# A nanobody against a gammaproteobacterial aldehyde-activating protein

The surface that the nanobody covered was a patch of β-strands and neighboring loops, with a mixture of hydrophobic, polar and acidic side chains. It belongs to an aldehyde-activating protein from a Gammaproteobacteria bacterium, and the sequence used may be just one domain of that protein. However believable they look, the structures and binding effects described here were computed and not measured.

Target sequence: MNYEGGCFCGKVRYAFEAGDISCADCHCTMCRRTSGAPYVSWLVVPDKAFSYTGDAPKQLQSSDDGTRFFCGDCGTPVACTNKSHPEIVDVTLGSMDRPEAFTPTFTVFEDTKLPFVLTHALNKD

Starting nanobody (VHH): QVQLQESGGGLVQAGGSLRLSCAASGSDREPYLTGWYRQAPGKQREFVAISVDKTIFYAGSVKGRFTISRDNAKNTVYLQMNSLEPEDTAVYYCNVIVASKDYWGQGTQVTVSA

This is the structural model for those sequences.
Amino acid sequence: MNYEGGCFCGKVRYAFEAGDISCADCHCTMCRRTSGAPYVSWLVVPDKAFSYTGDAPKQLQSSDDGTRFFCGDCGTPVACTNKSHPEIVDVTLGSMDRPEAFTPTFTVFEDTKLPFVLTHALNKD
Amino acid sequence: QVQLQESGGGLVQAGGSLRLSCAASGSDREPYLTGWYRQAPGKQREFVAISVDKTIFYAGSVKGRFTISRDNAKNTVYLQMNSLEPEDTAVYYCNVIVASKDYWGQGTQVTVSA
């Protein structure tokens, strides 16, 4: 499947070709602060399958291991990478052209989730 | 807390197959990420295969020969290694992320003879 997305103003664009794609909700404080949203839904994409097709995004090292990518003109966050798993690019669901094709199946950093956000219990032994 | 038990390594001739297993215990949560890494003598550790739910990644050197899989009932992650080559000789490490924390096994030796 071929997937595309980009920022609000259209300058930063990306594409990736992949099979099944996992989607996870991250409630960490960095995701909240860098997006201005209560949490961020991310697509887990193979780095080798991912490429920017428009302008290159700006980068922000948001932690020792993490780097966030966003449009320098309109501010849309588009991607995040982590040095611990360099083969993965996390892509913001909200910047996808067709975000409705994906359903989050995992939640991470629940310890910093805002109390008004509802989640499902995902515990399996 | 989370404990990983690797098994299935050993000595095998080139062209042969092995299946590595990694049993996880000590957590009531499903892993977000499961994976296999390897380290050959004198080299840096490299990723082999990683699974995040439905998304699966393979290193180019093993793609088409190795398969990562999971048995949720046994809480176990597998690495099926086919068409093994001497260059696959390494210590193989299991890796999981559970509750936003990385865990690593102690490794299992795989030796592929010519």

Residues are numbered sequentially along each chain, so the binder's numbers do not follow an antibody scheme. Each step changed the best design so far and was compared with it. The starting design could not be placed on the target with confidence.

## Step 1: Y32L and N95F

Y32L in CDR1 together with N95F in CDR3 was predicted to weaken binding. The pair exchanged an aromatic side chain for an aliphatic one and a small amide for a bulky ring. The binder's placement was uncertain both before and after, so contacts offered no explanation, and neither change could be blamed alone. Both were dropped.

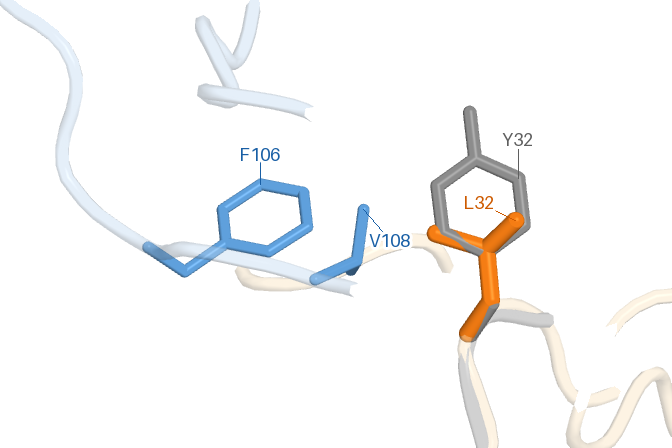
Y32L near the target's F106 and V108, with the old binder laid onto the new pose, the old side chain in gray, the new one in orange and target residues in blue. The close-ups each come from a single predicted structure, whose polar contacts are dashed; the text counts only contacts that most of the models share.

## Step 2: Y32K

With Y32K alone, computed binding went down. A flexible, positively charged side chain replaced the CDR1 ring, but there was still no reliable model of the complex in which to trace the effect. The tyrosine stayed.

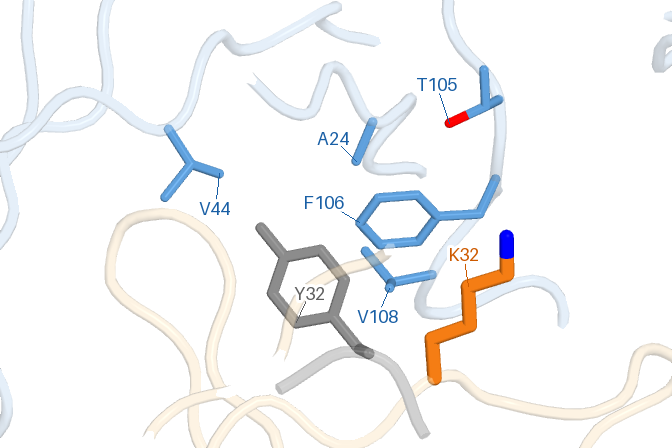
Y32K with the target's A24, V44, T105, F106 and V108.

## Step 3: S27K

S27K, also in CDR1, made little difference in silico. The added positive charge left the binding mode as unsettled as before, and the starting design remained the best design so far.

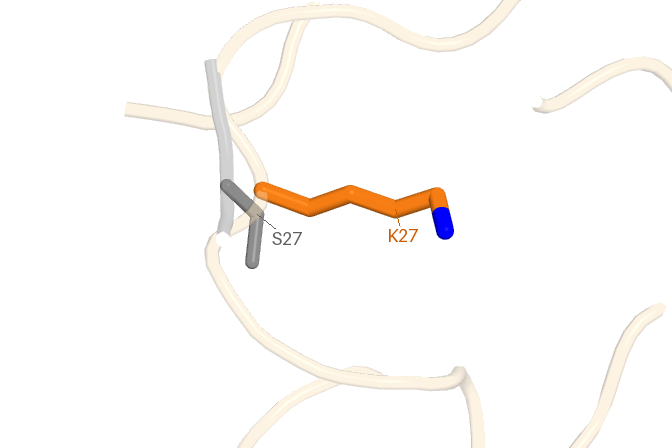
S27K, with the old binder laid onto the new pose and no target residue near enough to draw.

## Step 4: Y32N and T55M

The combination of Y32N in CDR1 and T55M in CDR2 was predicted to leave binding about the same. This variant could be placed on the target, with N32 grazing the target's F106 and M55 brushing its D20 and V44. Such faint contacts apparently added little, although opposing effects of the two changes could not be excluded. Neither was kept.

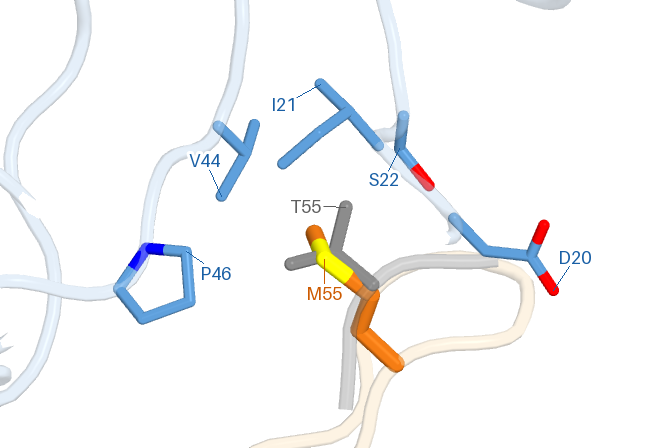
T55M with the target's D20, I21, S22, V44 and P46.

## Step 5: E30R

E30R was expected to enhance affinity. Where the glutamate version had lacked a settled position, the arginine in CDR1 now lay against the target's D125. This side of the target is rich in acidic residues, so replacing a negative charge with a positive one plausibly suited it, though the modelled contact was packing and not a salt bridge. The E30R variant became the best design so far.

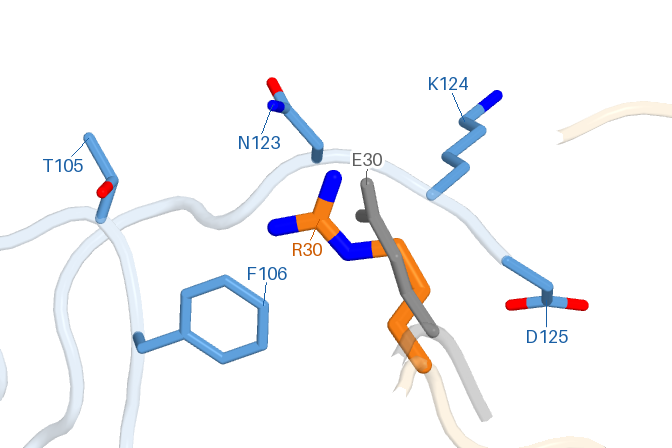
E30R with the target's T105, F106, N123, K124 and D125.

## Step 6: Y32Q

Y32Q performed about as well in silico as the best design so far. The binder's tyrosine had rested on a hydrophobic cluster formed by the target's A24, F106 and V108, whereas glutamine reached only V108. Losing that packing cost surprisingly little, which suggested that a neutral side chain could stand in for the ring. With nothing gained, Y32 was retained.

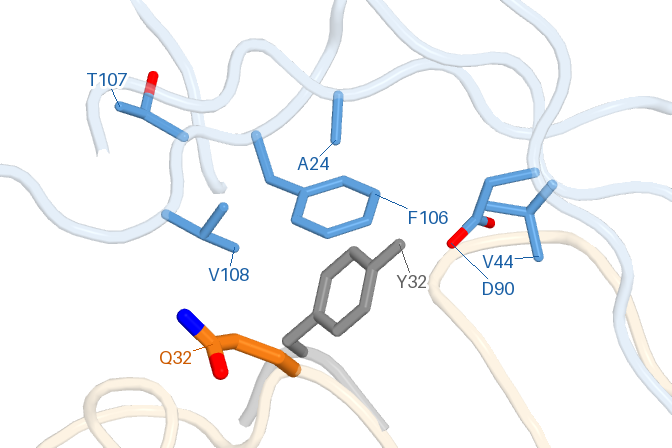
Y32Q with the target's A24, V44, D90, F106, T107 and V108.

## Step 7: D28N

The calculation was indifferent to D28N. The CDR1 aspartate had made no lasting contact, and the asparagine only skimmed the target's D125. The binder's R29 gave up a salt bridge with the target's E110 and settled against D125, while the binder's I50 gained packing on the target's I88. These shifts seemed to balance out, and the change was not carried forward.

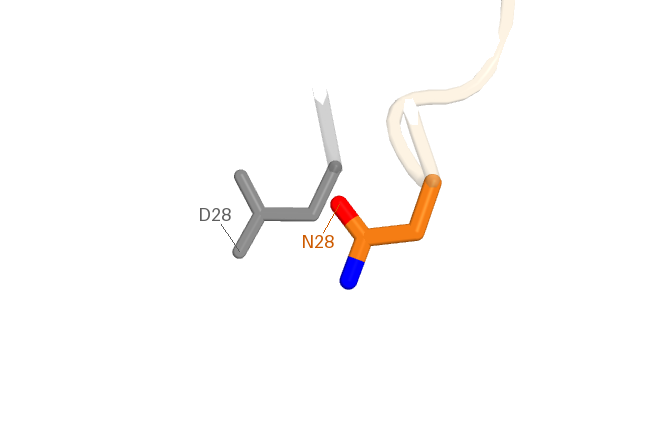
D28N, with no target residue close enough to be shown.

## Step 8: S100D

S100D in CDR3 was predicted to strengthen binding. Like the serine, the aspartate packed against the target's F109 and hydrogen-bonded to its backbone. It also brought a negative charge close to the target's D111, which would ordinarily be unfavorable.

Elsewhere, the binder's R30 gained a hydrogen bond to the backbone of the target's T105. The salt bridge from the binder's R29 to the target's E110 was lost, as was the packing of the binder's D53 on the target's F106. The new hydrogen bond may have helped, but this mixed exchange did not clearly explain the gain. S100D joined E30R in the best design so far.

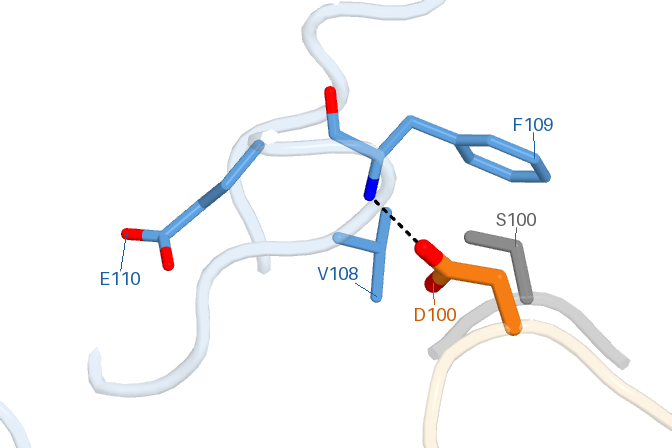
S100D with the target's V108, F109 and E110.

## Step 9: I97F

Computed binding fell sharply with I97F. Both the isoleucine and the phenylalanine at this CDR3 position packed on the target's H85, so the visible differences lay elsewhere. The binder's Y32 left the target's A24 for V44 and a hydrogen bond to D90. The binder's R30 and Y37 lost their hydrogen bonds to the target's T105 backbone and E87, respectively.

A new salt bridge between the binder's R29 and the target's D111 did not compensate. The ring may have disturbed how the binder's loops sat on the target, and it was discarded.

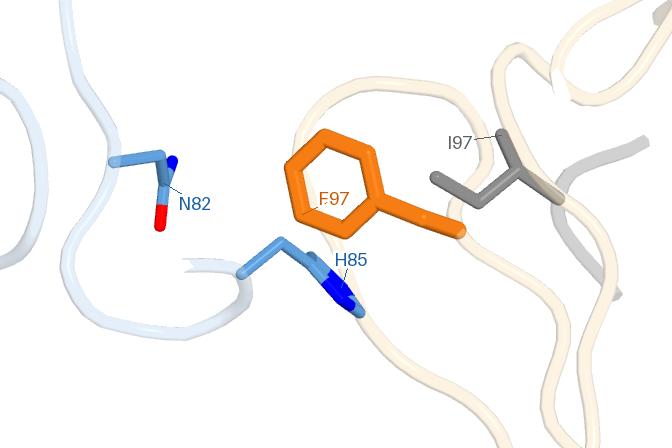
I97F with the target's N82 and H85.

## Step 10: I97L

I97L was likewise strongly disfavored by the calculation. Leucine made only glancing contact with the target's N82 and H85, and much of the same rearrangement followed. The binder's R30 lost the target's T105 backbone, its Y32 traded A24 for D90, and its R29 paired with D111. The binder's F57 also came off the target's E87, while its D53 regained F106.

Leucine is the same size as isoleucine, so bulk alone could not be the cause. Neither leucine nor phenylalanine branches at the β-carbon, which pointed to side-chain shape. I97 was kept.

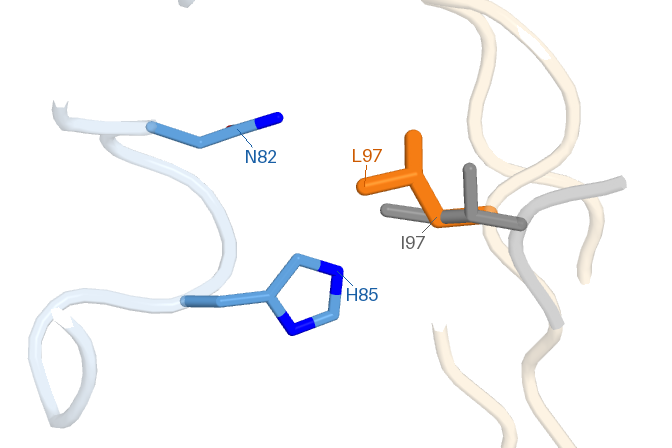
I97L with the target's N82 and H85, the old binder laid onto the new pose.

## Step 11: D53V and F57V

A variant with both D53V and F57V in CDR2 outperformed the best design so far in silico. At position 53, a hydrogen bond to the target's T105 gave way to packing on its S22 and F106. At position 57, the smaller valine kept contact with the target's P46 and E87 but no longer reached V45 or I88. Between the two sites, the binder's T55 gained packing on the target's V44 and P46 and a hydrogen bond to the V44 backbone. The binder's Y37 lost its hydrogen bond to the target's E87.

A nonpolar side chain probably suited the F106 ring, and removing bulk may have let CDR2 settle closer. Neither change was tested alone, so the credit belonged to the pair, and both were carried forward.

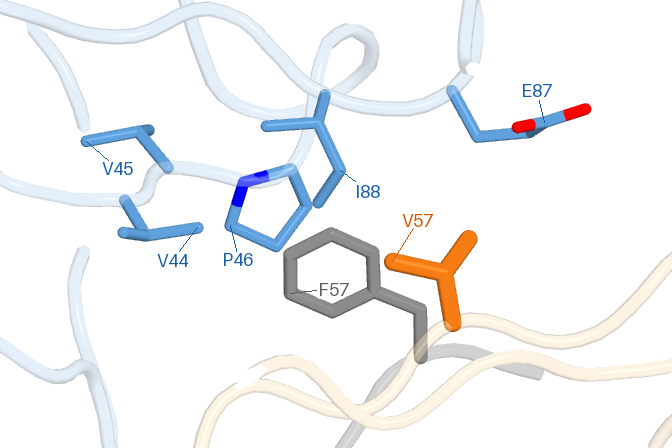
F57V with the target's V44, V45, P46, E87 and I88.

## Step 12: Y32D

Y32D was expected to reduce affinity greatly. Of the target's A24, F106 and V108, the aspartate touched only V108. The binder's V53 also lost the target's S22, and its D100 lost the hydrogen bond to the F109 backbone while moving away from D111. The binder's V52 picked up the target's F106.

Glutamine had given up the same packing at position 32 with no clear penalty, so the likelier problem was a charge placed against a hydrophobic cluster. That reading also fitted the earlier results with lysine and asparagine, while the leucine result was confounded by N95F. Y32 remained.

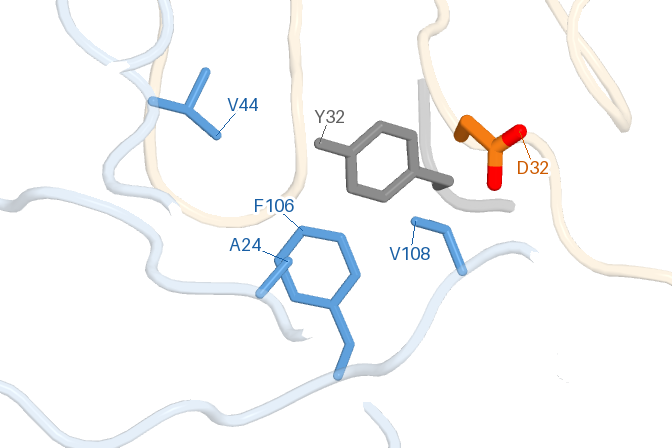
Y32D with the target's A24, V44, F106 and V108.

## Step 13: I97V

Computed binding held roughly steady with I97V. In this background the isoleucine only grazed the target's H85, and valine did the same. Valine shares isoleucine's β-branch, so its tolerance supported the inference that position 97 mattered through its shape, perhaps by supporting CDR3, more than through direct contact. The best design so far was unchanged.

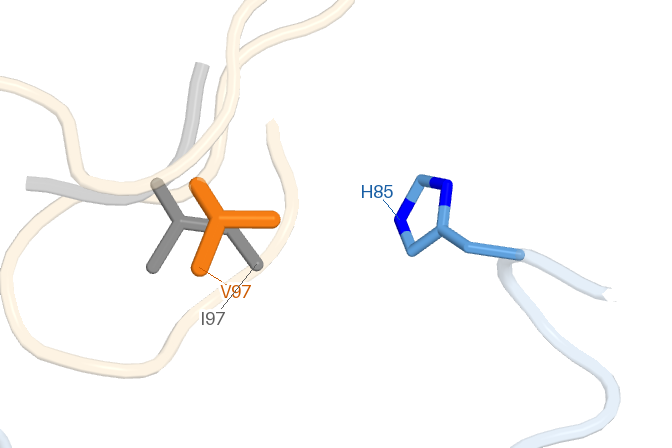
I97V with the target's H85.

## Step 14: N95G

The N95G variant underperformed in silico. The asparagine had lightly touched the target's H85, and glycine made no persistent contact. Farther away, the binder's Y32 came off the target's A24, and its D100 drew back from D111 and lost the hydrogen bond to the F109 backbone. Removing a side chain at the base of CDR3 may have loosened the loop and its surroundings. The change was dropped.

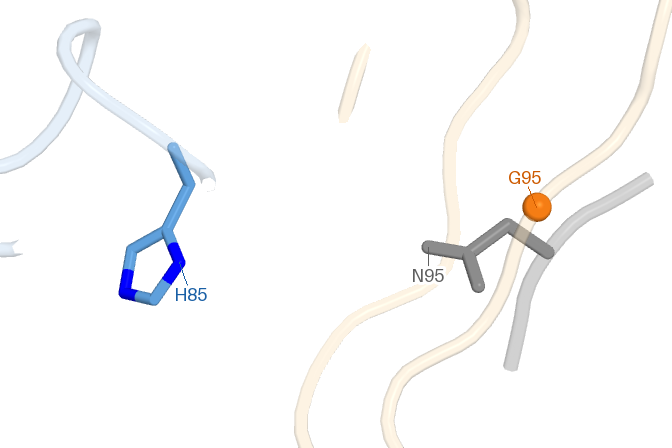
N95G with the target's H85.

## Step 15: P31I

P31I in CDR1 was favored by the calculation. Proline and isoleucine each made only marginal contact with the target's F106, and the new packing appeared in CDR2, between the binder's I50 and the target's H85. Releasing proline's backbone constraint might have let the binder seat itself better, but the local contacts did not account for the gain. P31I was added to the best design so far.

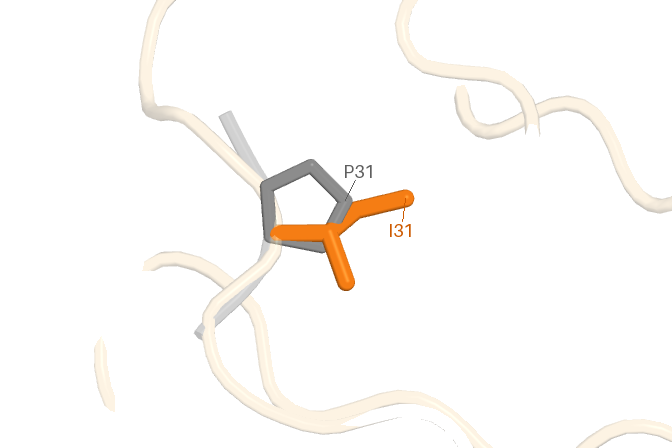
P31I, with no target residue within range of the drawing.

## Step 16: L33N

L33N was predicted to weaken binding severely. The CDR1 leucine had packed on the target's H85, and the asparagine hydrogen-bonded to it instead. The binder also lost the packing of Y32 on the target's A24, the packing of D100 on V108, and the backbone hydrogen bond from V52 to S22.

New contacts from the binder's R29 to the target's F109 and D111, and from its R30 to N123, did not make up for this. The histidine seemed better served by a hydrophobic neighbor than by a polar partner, and L33 was retained.

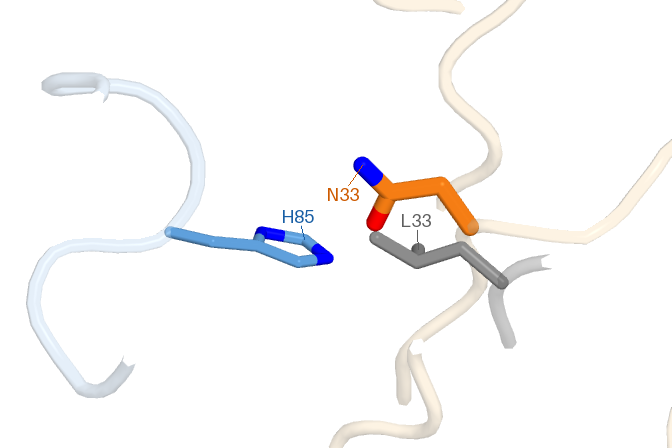
L33N with the target's H85.

## Step 17: D100P

The calculation disfavored D100P. Proline still packed on the target's F109 but lost both V108 and the hydrogen bond to the F109 backbone. The binder's A99 took over contact with V108, and its R30 hydrogen-bonded to the backbone of the target's N123.

Serine and aspartate had both made the F109 hydrogen bond, whereas proline has neither a backbone NH nor a polar side chain. That bond appeared to be worth more than relief from the like charge of the target's D111. D100 stayed.

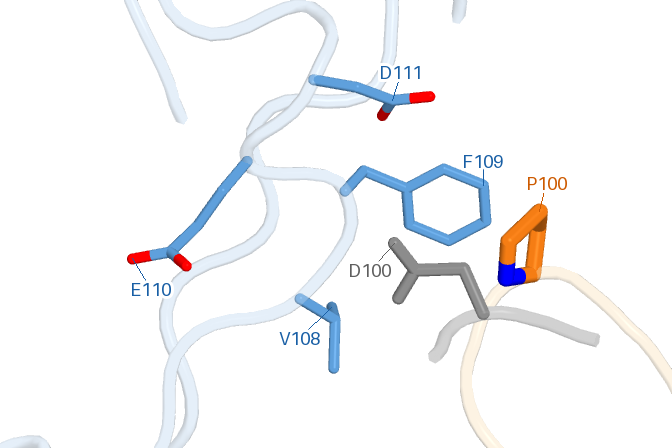
D100P with the target's V108, F109, E110 and D111.

## Step 18: V52Q

V52Q in CDR2 was expected to reduce affinity. Glutamine kept the backbone hydrogen bond to the target's S22 and added further hydrogen bonding to that serine, but it gave up the valine's packing on the target's V44 and I88. The binder's Y32, I50 and V53 also lost the target's A24, H85 and F106, respectively.

The binder's K54 gained packing on the target's D20 and I21, and its R29 formed a salt bridge with D111. Even so, a long polar side chain seemed a poor substitute for a compact one between aliphatic residues. The change was not adopted.

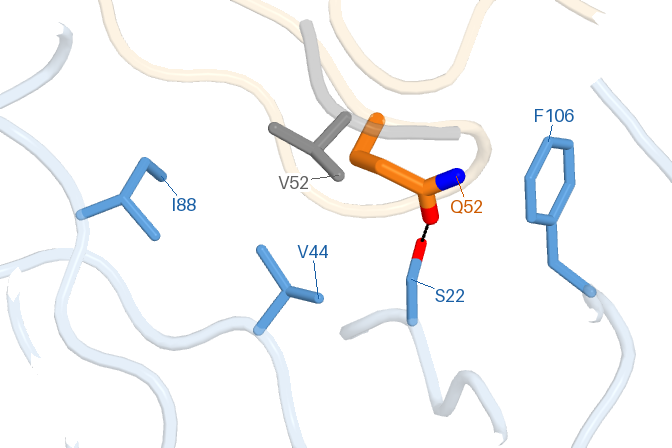
V52Q with the target's S22, V44, I88 and F106.

## Step 19: K54Y and V57I

When K54Y and V57I were made together in CDR2, computed binding went down. Tyrosine preserved the backbone hydrogen bond to the target's S22 and added packing on its T105. Isoleucine touched the target's P46 and E87, as valine had. The binder's T55 gained a backbone hydrogen bond to the target's S22 but lost contact with I21.

These contacts did not explain the decline. Losing a positive charge near the target's D20 or adding bulk at position 57 could have contributed, but the two effects could not be separated. Neither change was kept.

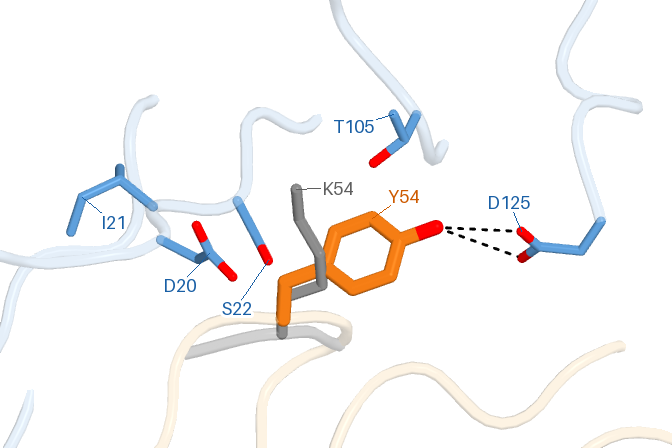
K54Y with the target's D20, I21, S22, T105 and D125.

## The resulting design

The best design overall came from step 15 and carried E30R, P31I, D53V, F57V and S100D. It far outperformed the starting nanobody in silico, and its interface was predicted with confidence.

Final sequence: QVQLQESGGGLVQAGGSLRLSCAASGSDRRIYLTGWYRQAPGKQREFVAISVVKTIVYAGSVKGRFTISRDNAKNTVYLQMNSLEPEDTAVYYCNVIVADKDYWGQGTQVTVSA

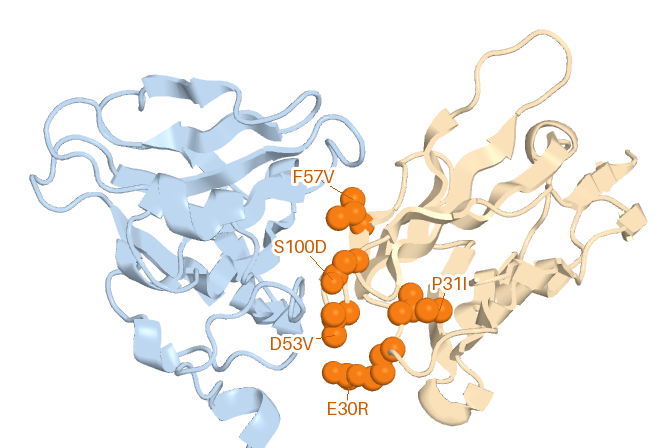
The whole final complex, with the target in pale blue, the binder in pale orange and the side chains that differ from the start as orange spheres.

## What the predictions favored on this target

The predictions favored a CDR2 that combined hydrogen bonds along the target's strands with compact side chains. The binder's V52 and K54 made backbone hydrogen bonds to the target's S22, and its T55 bonded to the backbones of S22 and V44 while packing on I21, V44 and P46. Valine suited position 52, against the target's V44 and I88. Valines at 53 and 57 were favored as a pair, the first against the target's S22 and F106 and the second against P46 and E87. The binder's framework residue F47 also rested on the target's E87.

In CDR1, the target's A24, F106 and V108 called for an uncharged residue at position 32, with tyrosine covering the cluster and glutamine tolerated. The target's H85 was best met by hydrophobic packing, supplied by the binder's L33 and I50. Arginine was preferred to glutamate at 30, where it ended up against the target's F106, and isoleucine to proline at 31.

In CDR3, the calculation favored a residue at 100 able to hydrogen-bond to the target's F109 backbone, with aspartate the best of those tried despite the target's nearby D111. It also favored keeping asparagine at 95 and a β-branched side chain at 97.

The changes to avoid were a charge at 32, polar replacements at 33 and 52, glycine at 95, leucine or phenylalanine at 97, proline at 100, and K54Y combined with V57I. A new polar contact was not enough to justify a change: the salt bridge from the binder's R29 to the target's D111 appeared repeatedly in variants that had lost packing elsewhere and were predicted to bind more weakly.